The target was quinone reductase, with this sequence: MSGSARRGSLNQRLLNVAVQGAIAAGAEVTVVSLSDFPLPFFDSELEKEQGVPANALDLQKLFSEHDALLVASPDYNGGYTALLKNTLDWMSRPTTEKVSGMALFANKPTAVISASPGPMGGIRSMLAMRGVLEKLGAVLIPQTFTLGVAHQAFAENGQLVNPQVEGEVKAVGAALAKVSGALRQA

The starting minibinder had this sequence: SEEEEAERQFEESEADVERLYSEYDRLRKEFEAGDDSKLERIEGELESLIEKMRRAAARSARRGQKLLTQLMRQHLGMAENLAEEVRRRRRQ

Co-folded model of the target and the binder:
């Protein structure tokens, strides 16, 4: 499991609900805050001169230890964030084992969700991020969710105020856990 | 082309979500202003809005637009909850 949102953000809160569904379906979850892994903007000259940043190598190692990926993709101006894209760009670079970082995504079951204070819930950001992850080789599952008017959607305890919506979000995490569990046992 | 038609329908459904949410948000703000003399009108407009949202969700569902249907149903739930709250306050 991986996240991309700031701590306490709407997308982190949405991620936490989906994670509850994954745990209930038997998954072991590691939640990643990208603020804990700062990276320079991707630059091929920087990579040539200084190599892949240690934080990117740490993220690559963490991903290699997990069977699935869950991404909460914030919407900035109708698209995914520079932070999330930059993280994925660095993660696609060679690992410490000298293989392409794209191998970390290959055949990895992946789900994308999004939350926005706007009524569209980040739908365009989520769809665009699915395209990026597919290009990296991820196996996107069809279960997904976009949460509109997200600044009003959460109770103080972190639950979604609408229980139907909460069930749908948890179902994304549960579906991801089930797909990844099935692939492990094959 | 089929791709151009699908994009046009997607944009139409996006516009529906935005427009109907804006109508909901206006009614919510009027309710929160606390003027009880407006509650009967607010309730009537919410009932009309709820029907519009139901029809829009049915259209997007027939078009196979899963995410836009999900979004409209989220807003429909908010409108239904607000209507219940208006009815409750009118009974006081």

Every structure and outcome described here was computed rather than measured.

## Mutant 1: Y21L, R28G, Q74D

Together, the binder substitutions Y21L, R28G and Q74D were predicted to be strongly deleterious relative to the starting design, the initial baseline. Binder Y21 had rested against target P119 and V149, while R28 only grazed target Q152. Binder Q74 had contacted the target strand at F145 and L147 and hydrogen-bonded to the backbone of T146 and G148. The mutant could not be placed reliably on the target, and no single substitution could be blamed.

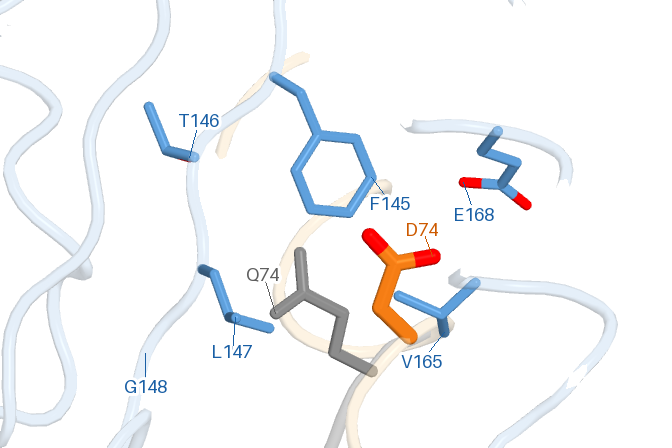
Q74D near target F145, T146, L147 and G148, with the old side chain gray, the new one orange and target residues blue. These views use one predicted model apiece and draw its polar contacts as dashes; the text counts only contacts that most of the models share.

## Mutant 2: E7K, L67Y, Q70M

With E7K, L67Y and Q70M, predicted affinity was lower. Reversing the charge at binder position 7 removed a salt bridge to target R124, and nearby binder F10 lost contact with target I123 and R124. Binder Y67 kept the leucine's partners. Binder M70 still touched target F145 but lacked the glutamine's hydrogen bond to the T144 backbone. Either polar loss may have contributed.

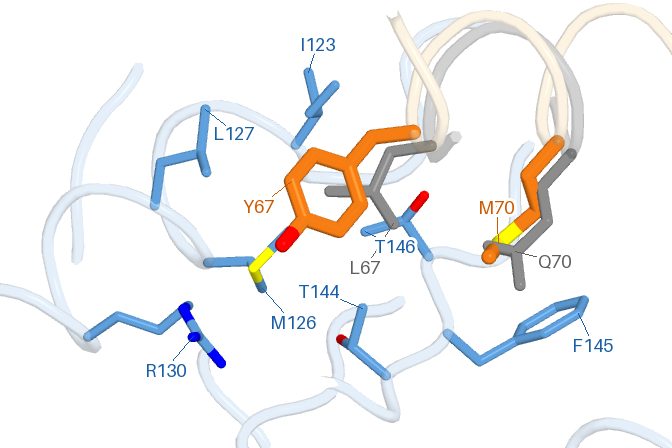
L67Y and Q70M near target I123, M126, L127, T144 and F145.

## Mutant 3: Y21V, Q70A, Q74L

Combining Y21V, Q70A and Q74L was predicted to diminish binding sharply. No dependable complex emerged. Both glutamines, on binder helix 3, had hydrogen-bonded to the target backbone, which alanine and leucine side chains cannot do. That was a plausible cause, although shrinking binder Y21 could also have mattered.

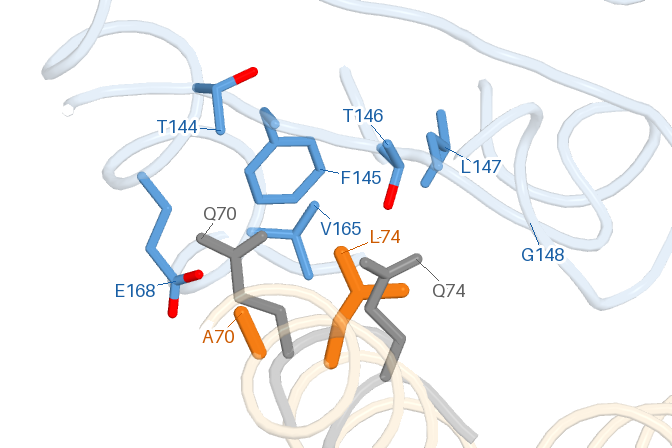
Q74L and Q70A beside target residues T144 to G148.

## Mutant 4: Q74V

Q74V alone was predicted to be deleterious. The valine merely brushed target V165, giving up the packing against target F145 and L147 and the backbone hydrogen bonds to T146 and G148. This suggested that the site favored glutamine's reach and polar amide.

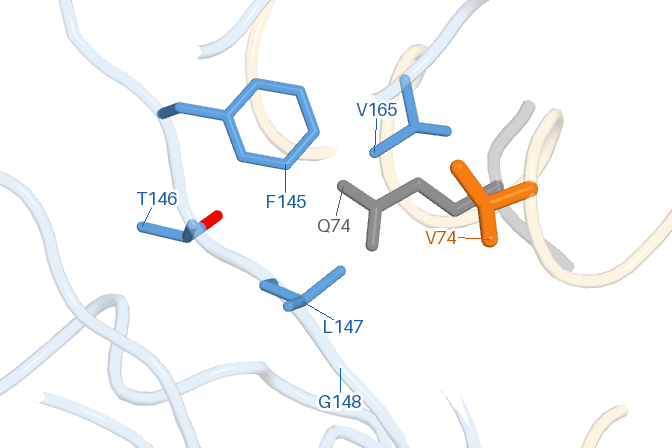
Q74V with target residues F145 to G148 and V165.

## Mutant 5: E18I

E18I, on binder helix 1, was predicted to be neutral and was not kept. Glutamate and isoleucine both lay against target M120, so this contact probably depended more on side-chain carbons than on charge.

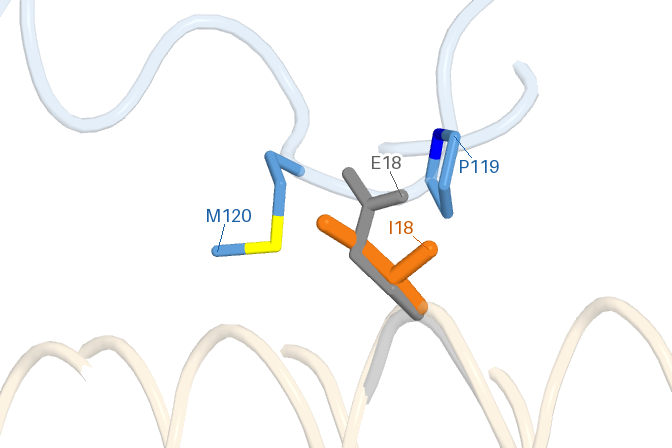
E18I beside target P119 and M120.

## Mutant 6: H75I

H75I left predicted affinity essentially unchanged. The histidine had touched target P119 and hydrogen-bonded to its backbone, whereas isoleucine found no consistent partner. Binder V17 gained contact with that proline, perhaps compensating.

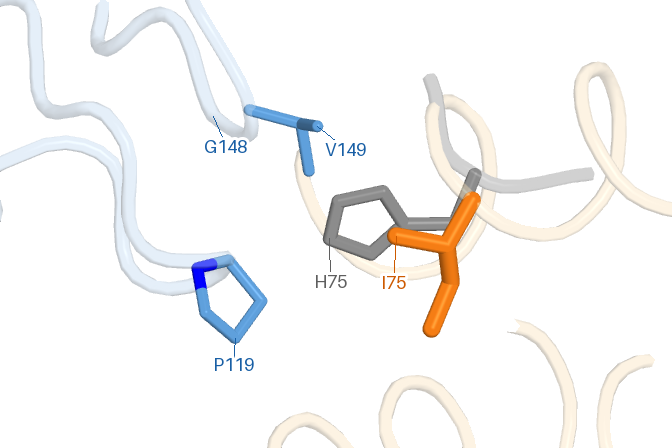
H75I near target P119, G148 and V149.

## Mutant 7: L67K, L68Y, L71Y

Introducing L67K, L68Y and L71Y gave far lower predicted affinity. These binder leucines had all met target I123, with L67 also reaching target M126, L127 and T144, and L71 reaching target M120 and T146. Adding a charge and bulky rings may have disrupted this largely nonpolar patch, but there was no trustworthy bound structure to show how.

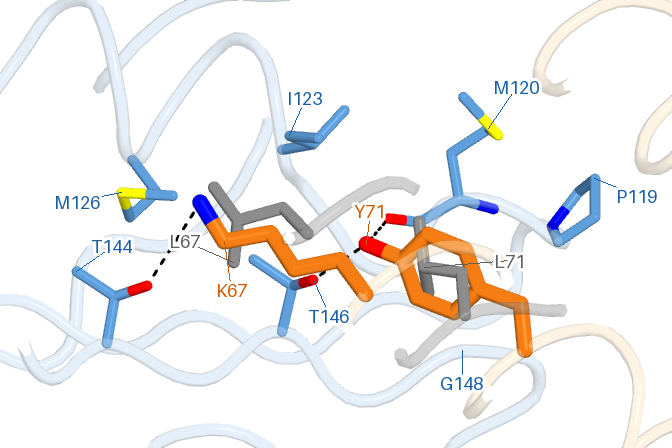
L71Y and L67K near target M120, I123, M126, T144 and T146.

## Mutant 8: L71F

On its own, L71F was predicted to be highly deleterious. Leucine had fitted against target M120, I123 and T146, but with phenylalanine the binder's placement became uncertain. Since both are hydrophobic, the likely problem was the ring's size or shape.

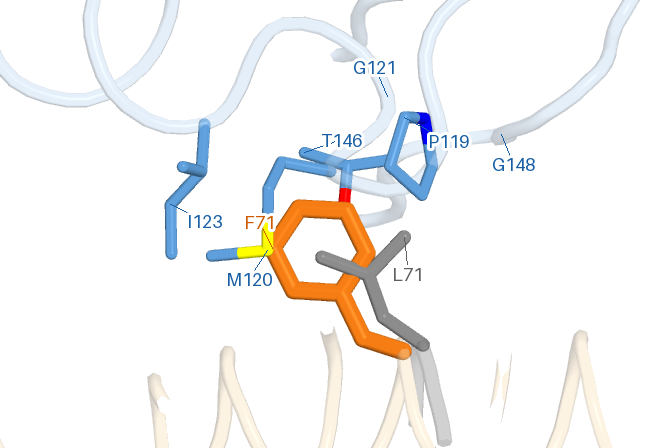
L71F among target M120, I123 and T146.

## Mutant 9: H75M

H75M was neutral in the prediction. Like isoleucine, methionine gave up the histidine's packing and hydrogen bond at target P119, while binder V17 picked up contact there. The histidine's interactions again appeared dispensable.

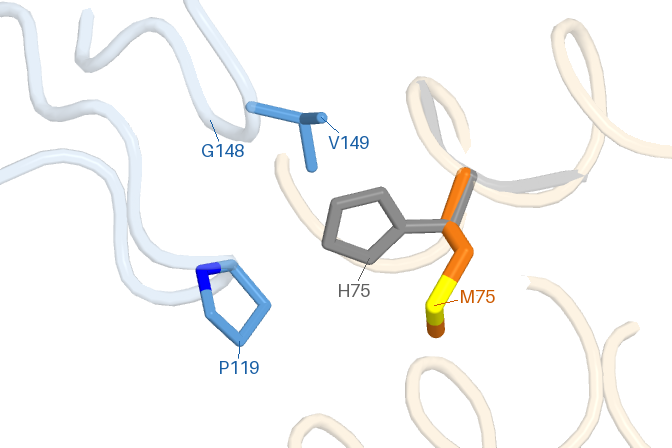
H75M near target P119, G148 and V149.

## Mutant 10: H75Y

H75Y was predicted neither to boost nor to diminish binding. Tyrosine preserved the interactions with target P119 and also reached V149. However, binder L71 lost target T146, and binder Q74 lost its contact with target L147 and its hydrogen bond to G148. Gains and losses may have cancelled, and the baseline retained histidine.

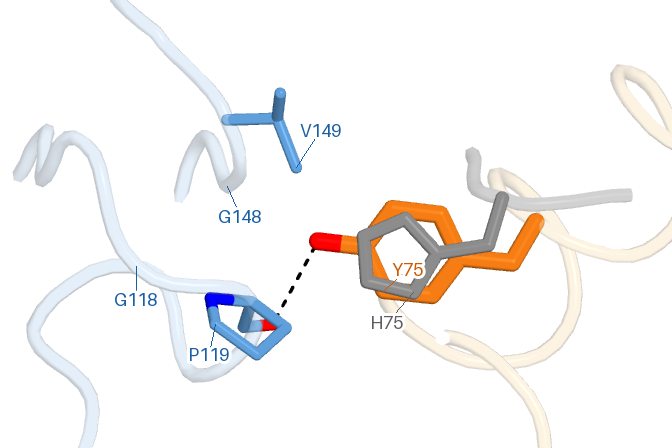
H75Y with target G118, P119, G148 and V149.

## Mutant 11: R28N, L67I, Q74F

The combination of R28N, L67I and Q74F was predicted to diminish binding. Binder N28 made no lasting contact, and I67 exchanged target L127 for T146. Binder F74 leaned on target V165 in place of the glutamine's strand contacts and hydrogen bonds. The resemblance to Q74V made Q74F a reasonable suspect, though it was not tested alone.

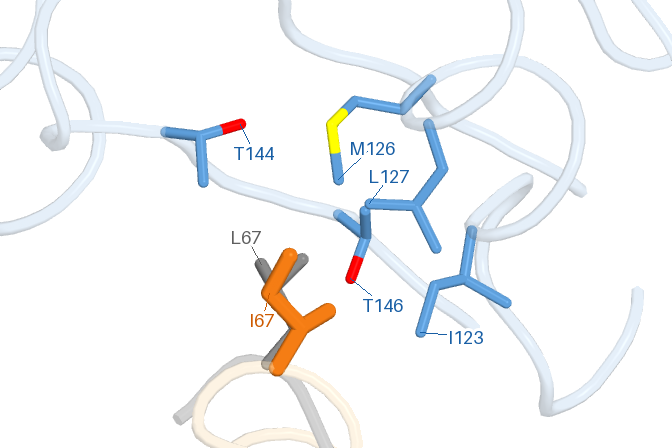
L67I among target I123, M126, L127, T144 and T146.

## Mutant 12: Y21H, Q70R, H75G

For Y21H, Q70R and H75G together, predicted affinity was much lower. No reliable binding arrangement was found. Binder Y21 and H75 had both touched target P119, and binder Q70 had engaged target T144 and F145. Glycine removes the side chain and tends to destabilize helices, so it might have loosened binder helix 3.

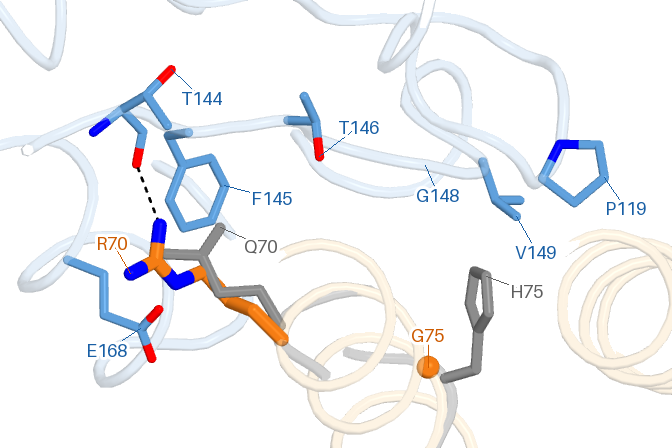
Q70R and H75G near target P119, T144, F145 and V149.

## Mutant 13: Y21H, Q70R, M78V

Y21H and Q70R, now joined by M78V, were predicted to be neutral. Binder R70 preserved the glutamine's interactions with target T144 and F145. Binder H21 still touched target P119, but neither it nor binder V78 held target V149. The contrast with mutant 12 pointed toward H75G, alone or in combination, as the trouble there. The starting design remained the baseline.

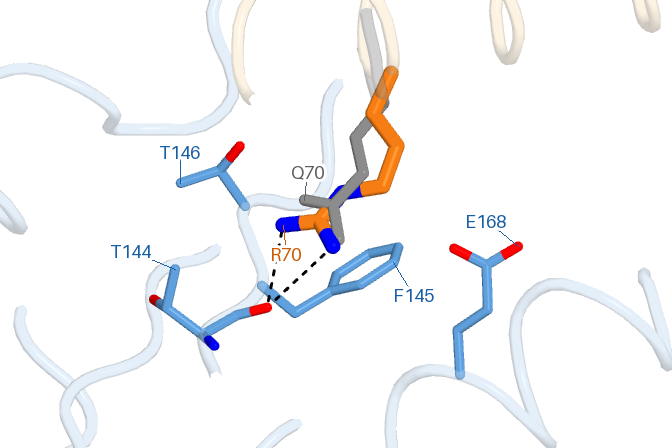
Q70R beside target T144, F145, T146 and E168.

## Mutant 14: M78Y

M78Y was predicted to boost binding, and this mutant became the baseline. Tyrosine, on binder helix 3, contacted target V149 just as methionine had. Elsewhere, binder V17 gained target P119 and binder L71 lost target T146. The rigid ring may have covered the valine better, but the contacts alone did not explain the gain.

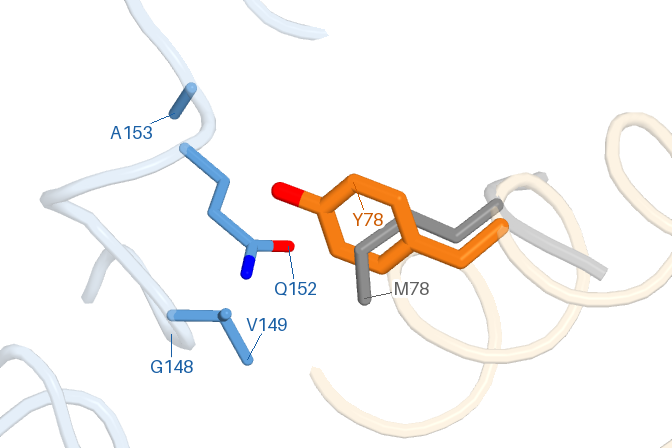
M78Y near target G148, V149, Q152 and A153.

## Mutant 15: L67D

Added to M78Y, L67D was predicted to be beneficial and was carried forward. Leucine had lain against target I123, M126 and T144, whereas aspartate kept the I123 contact and hydrogen-bonded to T144. Binder Q70 also gained a hydrogen bond to the target T146 backbone, and binder L71 regained contact with that threonine. A seemingly hydrophobic position thus accepted a charge, probably because a polar partner was within reach.

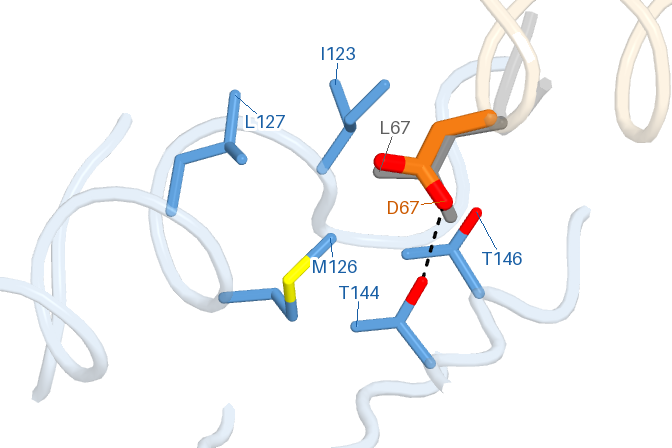
L67D among target I123, M126, T144 and T146.

## Mutant 16: E11R

E11R made no appreciable difference to predicted affinity and was not retained. The glutamate, on binder helix 1, had only skimmed target R124. Arginine brought a like charge close to it, but these flexible side chains may have accommodated the repulsion.

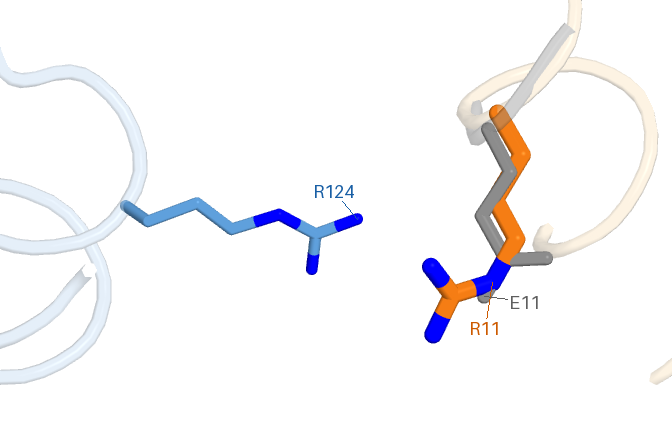
E11R beside target R124.

## Mutant 17: A6R, A61E, L68F

With A6R, A61E and L68F, predicted affinity was higher, and all three were kept. Binder positions 6 and 61 had no persistent target contact before or after. Binder F68 kept the leucine's contact with target I123 and added M120. Meanwhile, binder E7 lost its salt bridge to target R124, and binder F10 and L71 lost target I123 and T146, respectively. The ring's wider coverage was a possible explanation, but no mutant isolated it.

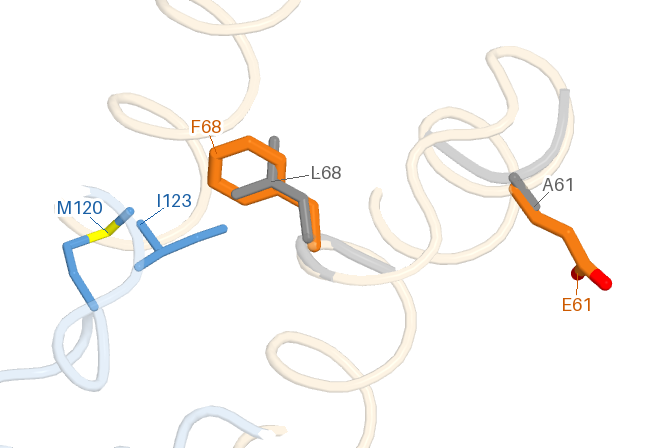
L68F and A61E with target M120 and I123.

## What the predictions favored

Mutant 17 was the best design overall, carrying A6R, A61E, L67D, L68F and M78Y, with far higher predicted affinity than the start.

Its sequence was: SEEEERERQFEESEADVERLYSEYDRLRKEFEAGDDSKLERIEGELESLIEKMRRAAARSERRGQKDFTQLMRQHLGYAENLAEEVRRRRRQ

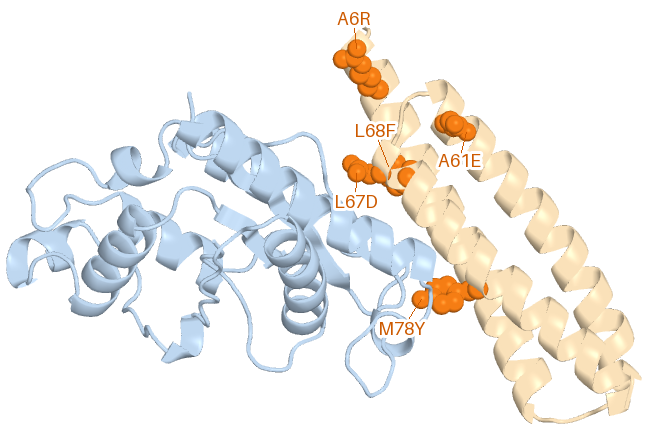
The final complex, with the target pale blue, the binder pale orange and side chains that differ from the start as orange spheres.

The predictions favored nonpolar coverage of target P119, M120, I123 and V149, supplied by binder V17, Y21, F68, L71 and Y78. Aromatic rings suited position 78 and were compatible with 68, while 71 preferred leucine to phenylalanine. On helix 1, binder F10 lay against target R124 and L127, and binder E14 supplied an acidic partner for that arginine.

They also favored hydrogen bonds along the target stretch from P142 to G148. Binder K66 reached the target P142 backbone, a short polar aspartate at 67 met target T144, and glutamine at 74 engaged the backbone of target T146 and G148. Binder position 70 accepted long polar side chains, glutamine or arginine, against target F145, while 18 and 75 tolerated polar or nonpolar ones.

The clearest things to avoid were a hydrophobic replacement for binder Q74 and a bulky ring at 71. Glycine at 75 and nonpolar residues at 70 also looked risky, although that evidence came only from combined substitutions.